# Tuning an antibody against an HMA domain-containing protein

The target is an HMA domain-containing protein: MKKVMKIEGMSCGHCQARVEKALSEINGVTAKVNLGKKEAVIEYSSDIKDDVFVNAVTEAGYEVVSIAEKKGLFGR

The starting antibody Fv, numbered sequentially along each chain: VH: QVQLVQSGAEVKKPGASVKVSCKAFGYILKYFVFHWVRQAPGQGLEWVGWIVLYTGYTNYAQKFQGRVTMTRDTSISTAYMELSRLRSDDTAVYYCARPSVGPSTLSIWGQGTMVTVSS VL: DIQMTQSPSSVSASVGDRVTIACRASESIYDRLNWYQQRPGKAPQLLIYAATSLYSGVPSRFSGSGSGTDFTLTINSLQPEDFATYYCQQDYGKPYTFGGGTKLEIK

The two are predicted to dock like this:
Amino acid sequence: MKKVMKIEGMSCGHCQARVEKALSEINGVTAKVNLGKKEAVIEYSSDIKDDVFVNAVTEAGYEVVSIAEKKGLFGR
Amino acid sequence: QVQLVQSGAEVKKPGASVKVSCKAFGYILKYFVFHWVRQAPGQGLEWVGWIVLYTGYTNYAQKFQGRVTMTRDTSISTAYMELSRLRSDDTAVYYCARPSVGPSTLSIWGQGTMVTVSS
Amino acid sequence: DIQMTQSPSSVSASVGDRVTIACRASESIYDRLNWYQQRPGKAPQLLIYAATSLYSGVPSRFSGSGSGTDFTLTINSLQPEDFATYYCQQDYGKPYTFGGGTKLEIK
């Protein structure tokens, strides 16, 4: 299961590491930040509410703009 | 353009509670954060905590843990801060503020709410 | 808690002067440092964010410098409207602490 989160306030590699750590501390979750796109791709193995991801990134000190499912080419 | 408008001044006795509101007008991101900052007369600024509008998630400075409660009403874009067991040293102007360029970069401020605690 | 030490606590200056205000963090906050201006009876207003970035609509006579633990706000060619109190604030770790303020007064 994958989601894409758009994040403001990430200006450097420290910010990338802080966001990735905050998300990865959630059980069964890994995350990769792309500073250029201002995005985190969140991979998770169990049903987790968006609020859990939003709150973790907010706790780390970054503004969540949006979160949505990562769609394939077929959009279903 | 966003504006934050706060409720009016309050006069309370020690031991009472106060609830201050902060209504946002204009375009608002779903997950934006209301911060609360206070300033005692003649003193500097002190961060109280924040609440996320959509999720209701809160974070309080340790000094206020157990006495402050932050809530919100998403339907009217309004945040609330309630402070209980008031003491005279809680006398301050209470500001709500929100970031616009970074997550805690407080670029939009309400007008402030004076809370006076006196016997 | 990250302590923010601001100096001087007050400064007297004349219109046209250059003023510098220092802010020191008790531990590295990288570039997570903001500067605010507060006029008497008014809410604070953002001047500088991320240590060096000028907020929209703020005059270019304001500038910020520094990183890590030591930061400076500089006001070139003071104007009458610049006489106010200035606060630094870190947004690296909660609680998001402010410096004690620097009151800038007309000489």

Every structure and every effect on binding described here comes from a computer prediction, and none has been measured.

## Candidate 1

Heavy T55S with light Y30G/Y92F is predicted to make the antibody a poorer binder than the starting design, our first baseline. Originally, heavy T55 rests against target D51 and V54 and hydrogen-bonds to N55, while light Y30 and Y92 lie against target H14 and R18, respectively. The mutant cannot be placed reliably on the target, so we cannot tell which contacts fail.

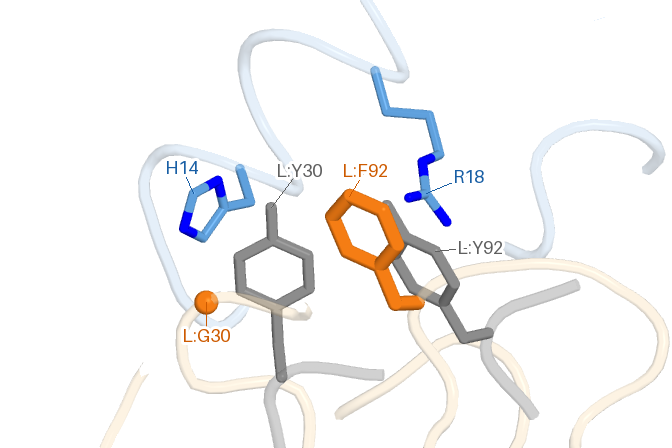
Light Y92F/Y30G, with old side chains in gray, new ones in orange and target H14 and R18 in blue. In every panel, a dashed line is a polar contact in that particular model; the description keeps to bonds found in a majority of the models.

## Candidate 2

With heavy L29F/Y31F and light Y55Q present, modelled binding appears unaffected, and the baseline stays. Heavy F31 covers target V54, V64, S66 and I67 just as tyrosine does, suggesting that this mostly hydrophobic patch has little need for the hydroxyl. Heavy F29 settles against target E63, while light position 55 has no stable contact either way.

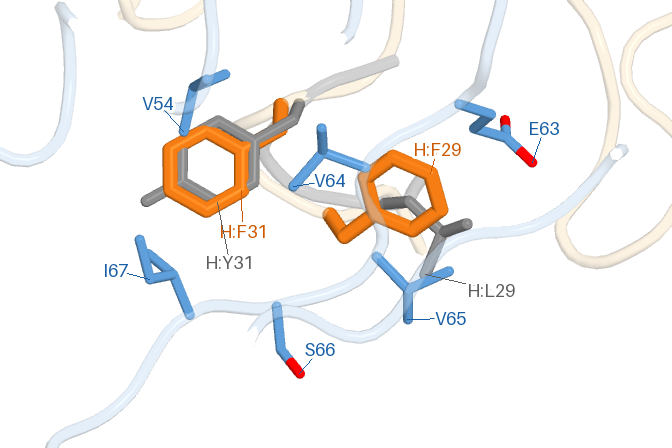
Heavy Y31F/L29F with target V54 and the stretch from E63 to I67.

## Candidate 3

When heavy T55S/Y57W and light Y30L are applied, binding is expected to weaken sharply. In the baseline, heavy Y57 leans on target N55 and hydrogen-bonds to E59. Tryptophan is bulkier and lacks that hydroxyl, serine drops a methyl group, and leucine removes the ring beside target H14. Any of these could matter, but there is no dependable structure to decide among them.

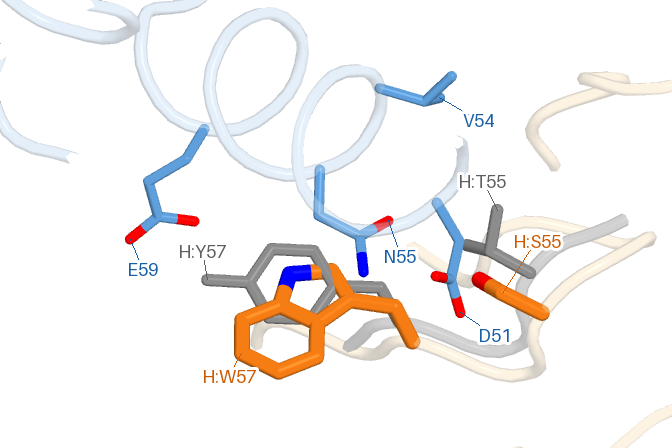
Heavy Y57W/T55S with target D51, V54, N55 and E59.

## Candidate 4

Here's the deal with heavy Y31V/N59Y plus light D31Q: predicted binding is far worse. The mutant's placement is uncertain, leaving only the old contacts as clues. Valine may be too small for the patch that heavy Y31 covers, and tyrosine may not reproduce the hydrogen bond from heavy N59 to target E59. Light D31 only grazes target S11 in the baseline.

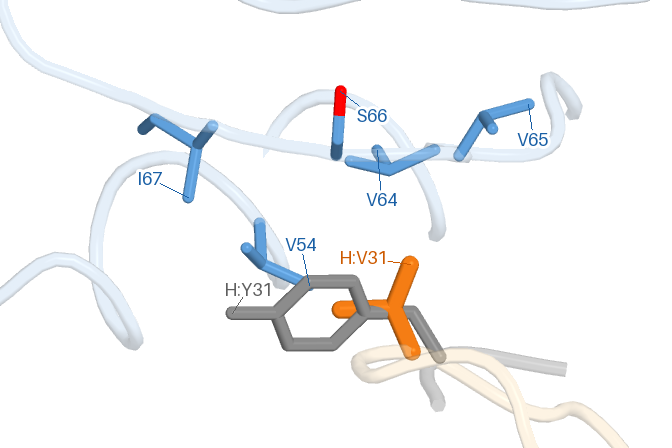
Heavy Y31V with target V54, V64, V65, S66 and I67.

## Candidate 5

If heavy P99K/P103Q and light Y30H are made, the antibody is predicted to bind about equally well. Heavy P103 sits against target G9, G61 and Y62, whereas glutamine merely brushes G9. New contacts may compensate, as heavy K99 meets target E63 and heavy S104 meets target G9. Light H30 keeps a flat ring against target H14. The baseline is unchanged.

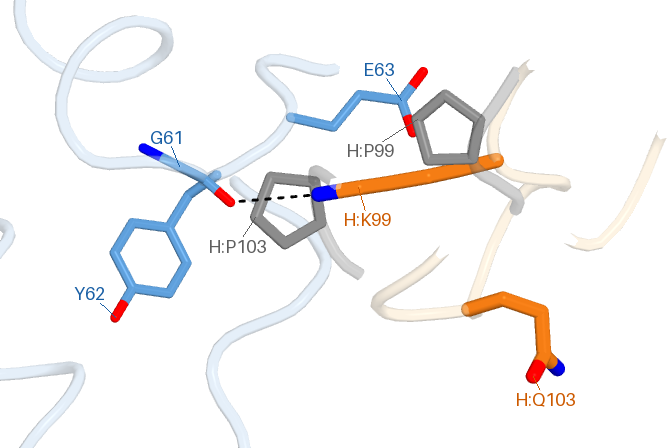
Heavy P103Q/P99K with target G61, Y62 and E63, the old antibody overlaid on the new pose.

## Candidate 6

For heavy F32H with light K94S/Y96H, computed affinity seems about the same as the baseline's, and the mutations are not kept. Light S94 gives up lysine's salt bridge and backbone hydrogen bond to target E59, and heavy P103 loses contact with target G61 and Y62. The two histidines contribute little contact. That salt bridge therefore looks dispensable here.

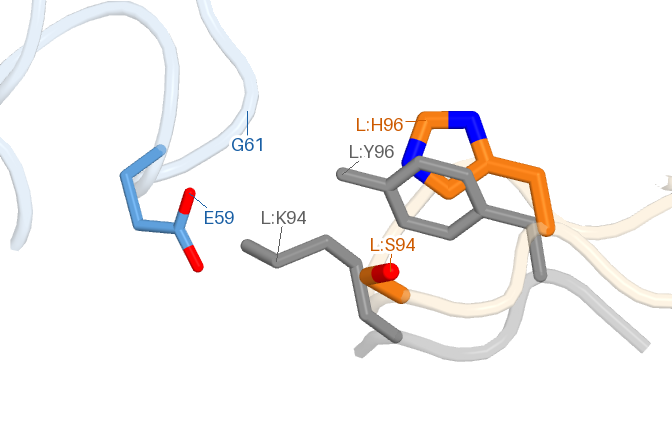
Light K94S/Y96H with target E59 and G61.

## Candidate 7

Heavy V52I/S104T with light Y96W is predicted to make the antibody a better binder than the baseline. Heavy I52 contacts target T58 as valine does, and its extra carbon may fill the space more snugly. Neither heavy T104 nor light W96 holds a consistent target contact, though, and the hydrogen bond from heavy N59 to target E59 disappears. The contacts do not really explain the gain. All three mutations enter the new baseline.

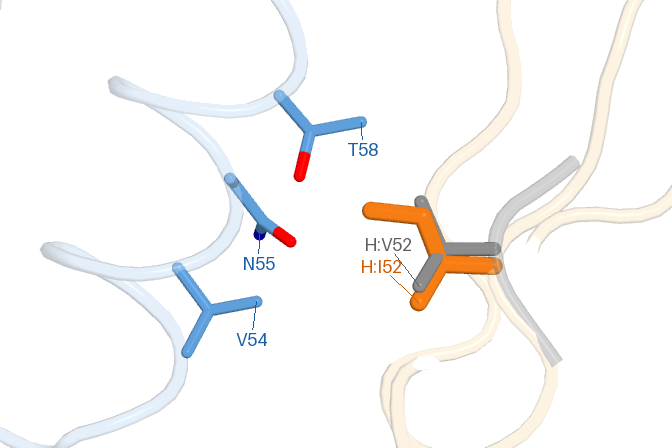
Heavy V52I with target V54, N55 and T58.

## Candidate 8

In the presence of heavy L29Q and light Y30T/Y92D, modelled binding appears diminished. Light D92 gains a salt bridge to target R18, but loses tyrosine's packing against H14 and R18 and its hydrogen bond to H14. Light T30 still touches target H14. Heavy Q29 trades hydrophobic contact with target V65 for a hydrogen bond to E63. The new polar interactions may be too little to repay the lost packing.

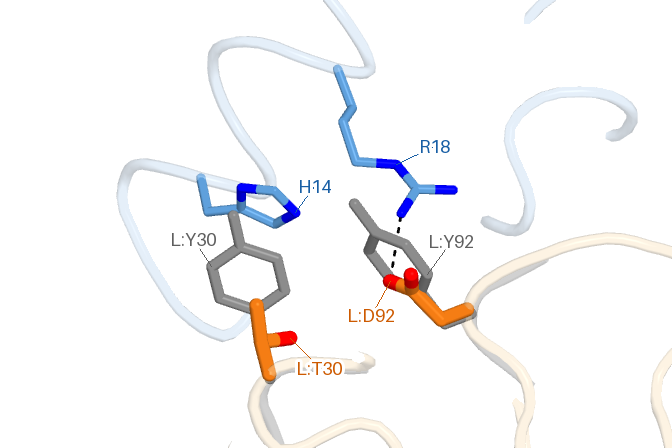
Light Y92D/Y30T with target H14 and R18.

## Candidate 9

Once heavy L29F/Y31F and light Y92R are applied, binding is expected to weaken greatly. Light R92 keeps its backbone hydrogen bond to target R18, but brings two positive charges together and loses tyrosine's contacts with target H14. Heavy F31 still covers its patch, while heavy F29 leaves target V65. Both heavy mutations are tolerated in candidate 2, on an earlier baseline, so suspicion falls mainly on the arginine.

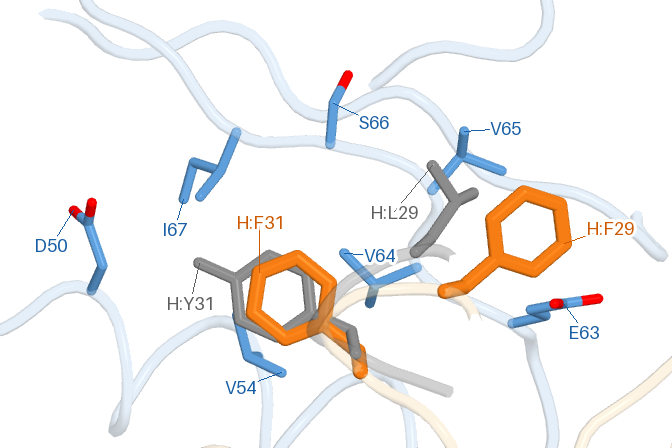
Heavy Y31F/L29F with target D50, V54 and E63 through I67.

## Candidate 10

The story with heavy Y31F/I52P/T55I is that predicted binding is much worse. Heavy F31 and P52 both disengage from the target, and heavy I55 touches target D51 but has no hydroxyl to bond with N55. Heavy Y57 also loses target E59, and heavy R98 loses its salt bridge to target E63. Proline may distort the CDR-H2 loop and shift the whole fit, though it is not tested alone.

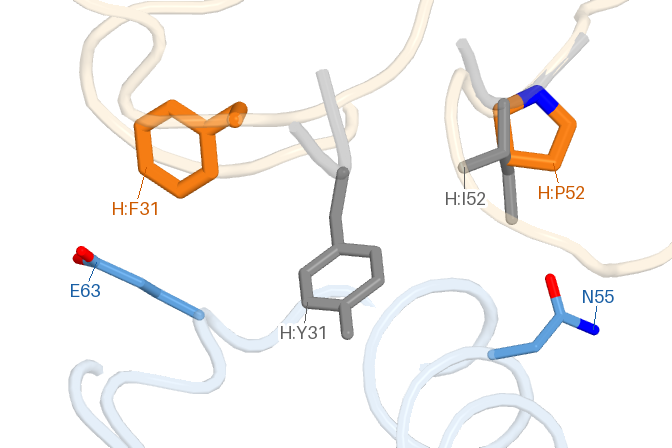
Heavy Y31F/I52P with target N55 and E63, the old antibody superimposed on the new pose.

## Candidate 11

If heavy P99L/T105S/L106P is introduced, the antibody is predicted to bind better. Heavy S105 forms a hydrogen bond to target E63, where threonine has no lasting contact. Heavy positions 99 and 106 stay off the target, but relocating a proline could reshape CDR-H3 and help present the serine. Elsewhere, light W96 now rests on target G61, while heavy Y57 loses its packing against target E59. The three mutations carry forward together as the baseline.

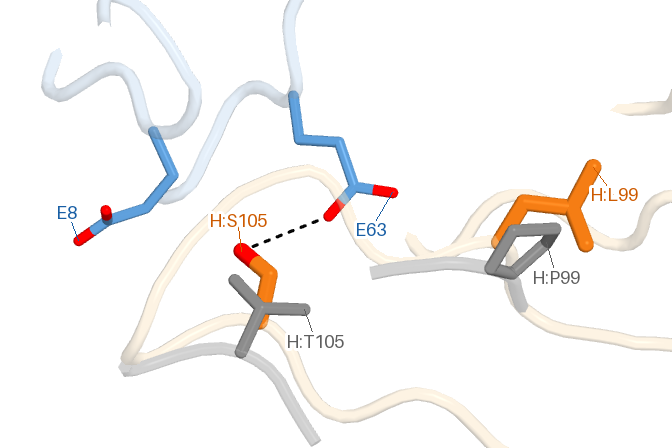
Heavy T105S/P99L with target E8 and E63.

## Candidate 12

With heavy L29F/V101P and light R32F, computed affinity seems far lower than the baseline's. Light R32 hydrogen-bonds to the backbone of target G9 and G61 and lies against Y62. Phenylalanine cannot make those bonds, and instead meets target C12, H14, C15 and R18. Hydrogen bonds to target E8, S11 and E63 vanish too. Heavy P101 makes only glancing contact, and although heavy F29 spreads across target E63 to V65, added packing apparently cannot replace the polar network.

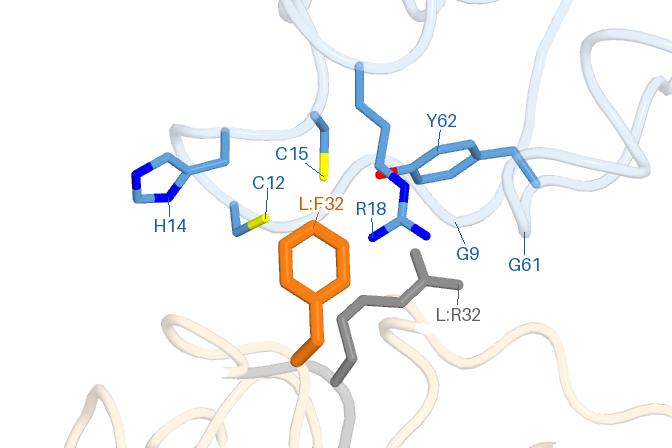
Light R32F with target G9, C12, H14, C15, R18, G61 and Y62.

## Candidate 13

Heavy Y57R/R98Q with light Y30F is predicted to leave the antibody inferior to the baseline. Heavy R57 stays against target N55 and replaces the hydrogen bond to E59 with a salt bridge, while light F30 maintains contact with target H14. Neutral heavy Q98, however, forfeits the salt bridge to target E63. That is the most visible loss, although removing the ring at heavy position 57 may also cost something.

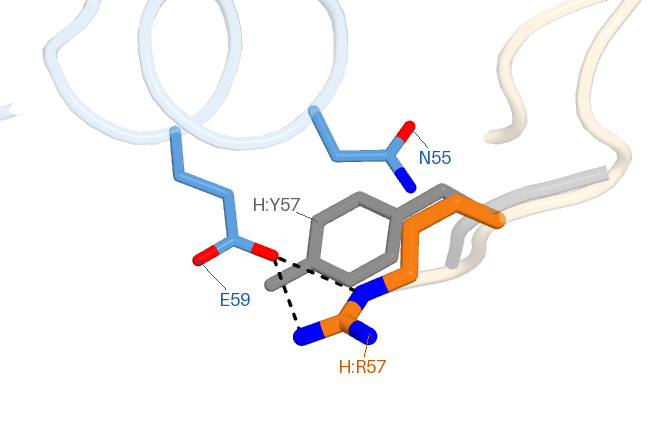
Heavy Y57R with target N55 and E59.

## Candidate 14

With heavy T55S and light Y30G/R32F in place, modelled binding appears greatly diminished. Light F32 touches target C15, R18 and Y62, but again lacks arginine's bonds to the target backbone. Light G30 has no side chain to offer target H14, and heavy S55 loses the hydrogen bond to target N55. The damage may well be shared among these sites.

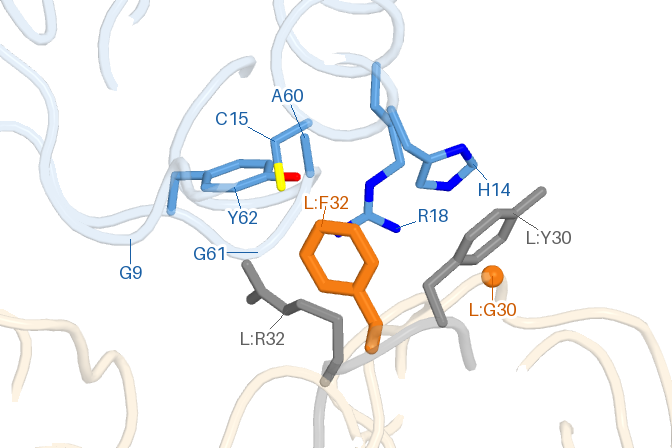
Light R32F/Y30G with target residues including G9, H14, R18, G61 and Y62.

## Candidate 15

When heavy F32L/T104S and light T52S are applied, binding is expected to remain about the same. Heavy S104 preserves the hydrogen bond that threonine now makes to target E8, so a small hydroxyl side chain seems sufficient. The other two positions have no regular target contact before or after. The baseline holds.

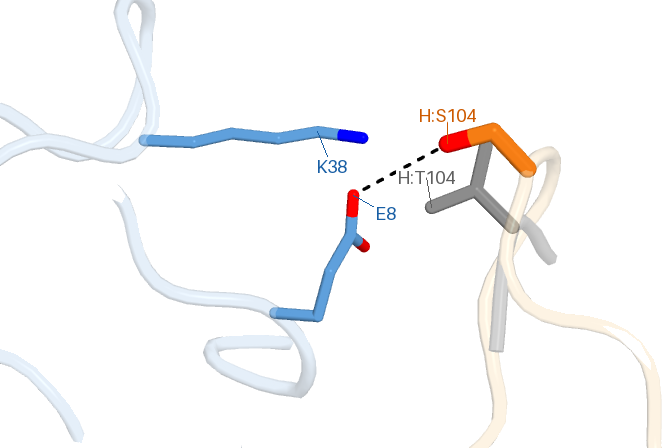
Heavy T104S with target E8 and K38.

## Candidate 16

Here's how heavy Y57P/T104N with light R32Q fares: predicted binding is far worse. Light Q32 hydrogen-bonds to target Y62, but this shorter, neutral side chain loses the bonds to the backbone of G9 and G61. Heavy P57 gives up the hydrogen bond to target E59, and heavy N104 only skims target E8 and K38. Heavy T55 also lets go of target N55, perhaps because proline disturbs its loop.

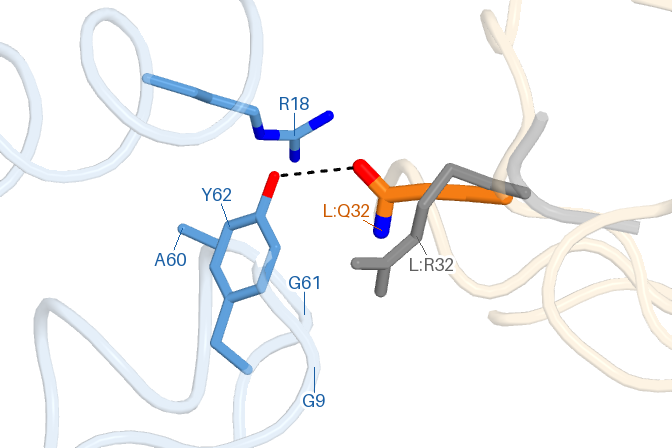
Light R32Q with target G9, R18, A60, G61 and Y62.

## Candidate 17

If heavy Y31I/T104N and light A50S are made, the antibody is predicted to bind much worse. Heavy I31 retains target V54 and V64 but exchanges I67 for V65. Heavy N104 still hydrogen-bonds to target E8, and light S50 loses only a faint contact with target S11. These modest changes do not clearly explain so large a drop, though together with candidate 4 they suggest that heavy position 31 prefers an aromatic ring.

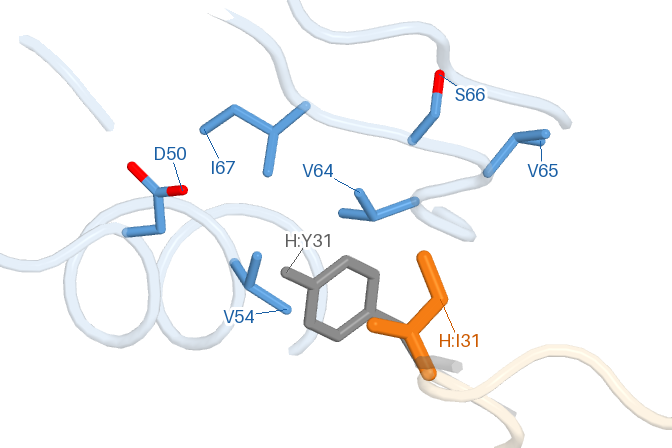
Heavy Y31I with target D50, V54 and V64 through I67.

## Candidate 18

For heavy T55S/V101P with light W96Y, computed affinity seems lower than the baseline's. Heavy S55 keeps a hydroxyl yet loses the hydrogen bond to target N55 and most contact with D51, so threonine's methyl may help hold the side chain in position. Light Y96 hardly reaches target G61, which the larger tryptophan covers, and heavy P101 loses a marginal contact with target G9.

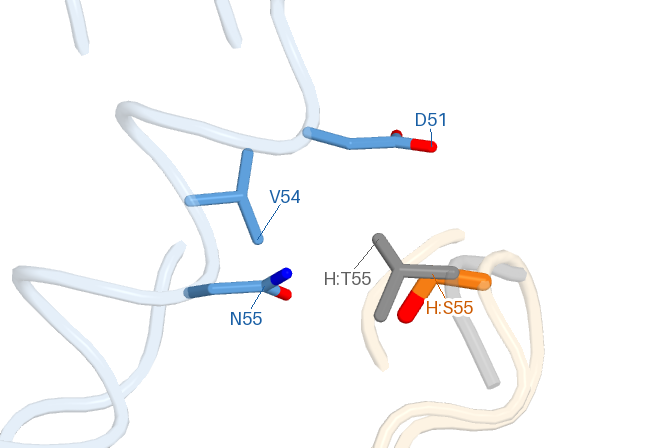
Heavy T55S with target D51, V54 and N55.

## The final design and what this target wants

The best design overall is candidate 11, which carries heavy V52I/P99L/S104T/T105S/L106P and light Y96W. It is predicted to bind far better than the starting antibody, with moderate confidence in the modelled interface.

Its sequence: VH: QVQLVQSGAEVKKPGASVKVSCKAFGYILKYFVFHWVRQAPGQGLEWVGWIILYTGYTNYAQKFQGRVTMTRDTSISTAYMELSRLRSDDTAVYYCARLSVGPTSPSIWGQGTMVTVSS VL: DIQMTQSPSSVSASVGDRVTIACRASESIYDRLNWYQQRPGKAPQLLIYAATSLYSGVPSRFSGSGSGTDFTLTINSLQPEDFATYYCQQDYGKPWTFGGGTKLEIK

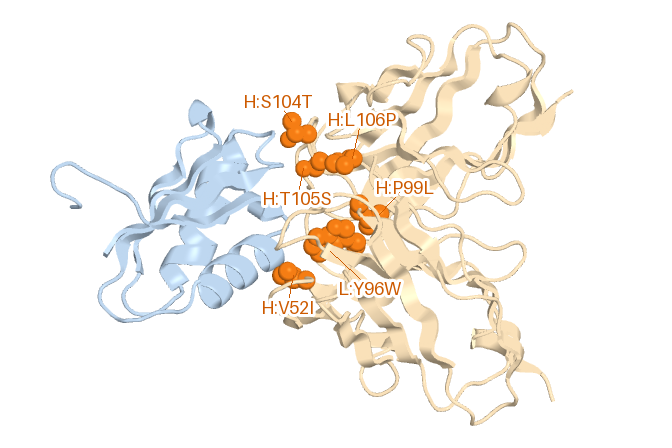
The whole final complex, with the target in pale blue, the antibody in pale orange and side chains that differ from the start as orange spheres.

Because the mutations come in groups, preferences at single positions are inferences. On the light chain, the predictions favor arginine at 32, long enough to donate hydrogen bonds to the backbone of target G9 and G61, and tyrosine at 92 against target H14 and R18. They also lean toward a ring at light 30, beside target H14, and tryptophan at light 96, over target G61.

On the heavy chain, they favor an aromatic residue at 31 for the hydrophobic patch of target V54, V64 and I67. Heavy W50 and I52 supply nonpolar bulk around target T58, while heavy T55 and Y57 combine packing with hydrogen bonds to target N55 and E59. In CDR-H3, the target's acidic residues appear to suit a positive charge and small hydroxyls: heavy R98 and S105 for target E63, and threonine or serine at heavy 104 for target E8.

The predictions argue against replacing light R32, putting either charge at light 92, or using a branched aliphatic residue at heavy 31. They also disfavor trimming heavy T55 to serine and placing proline at heavy 52 or 57. A new salt bridge or a broader contact is no guarantee of improvement here, and the favored designs keep their aromatic packing and their main hydrogen bonds together.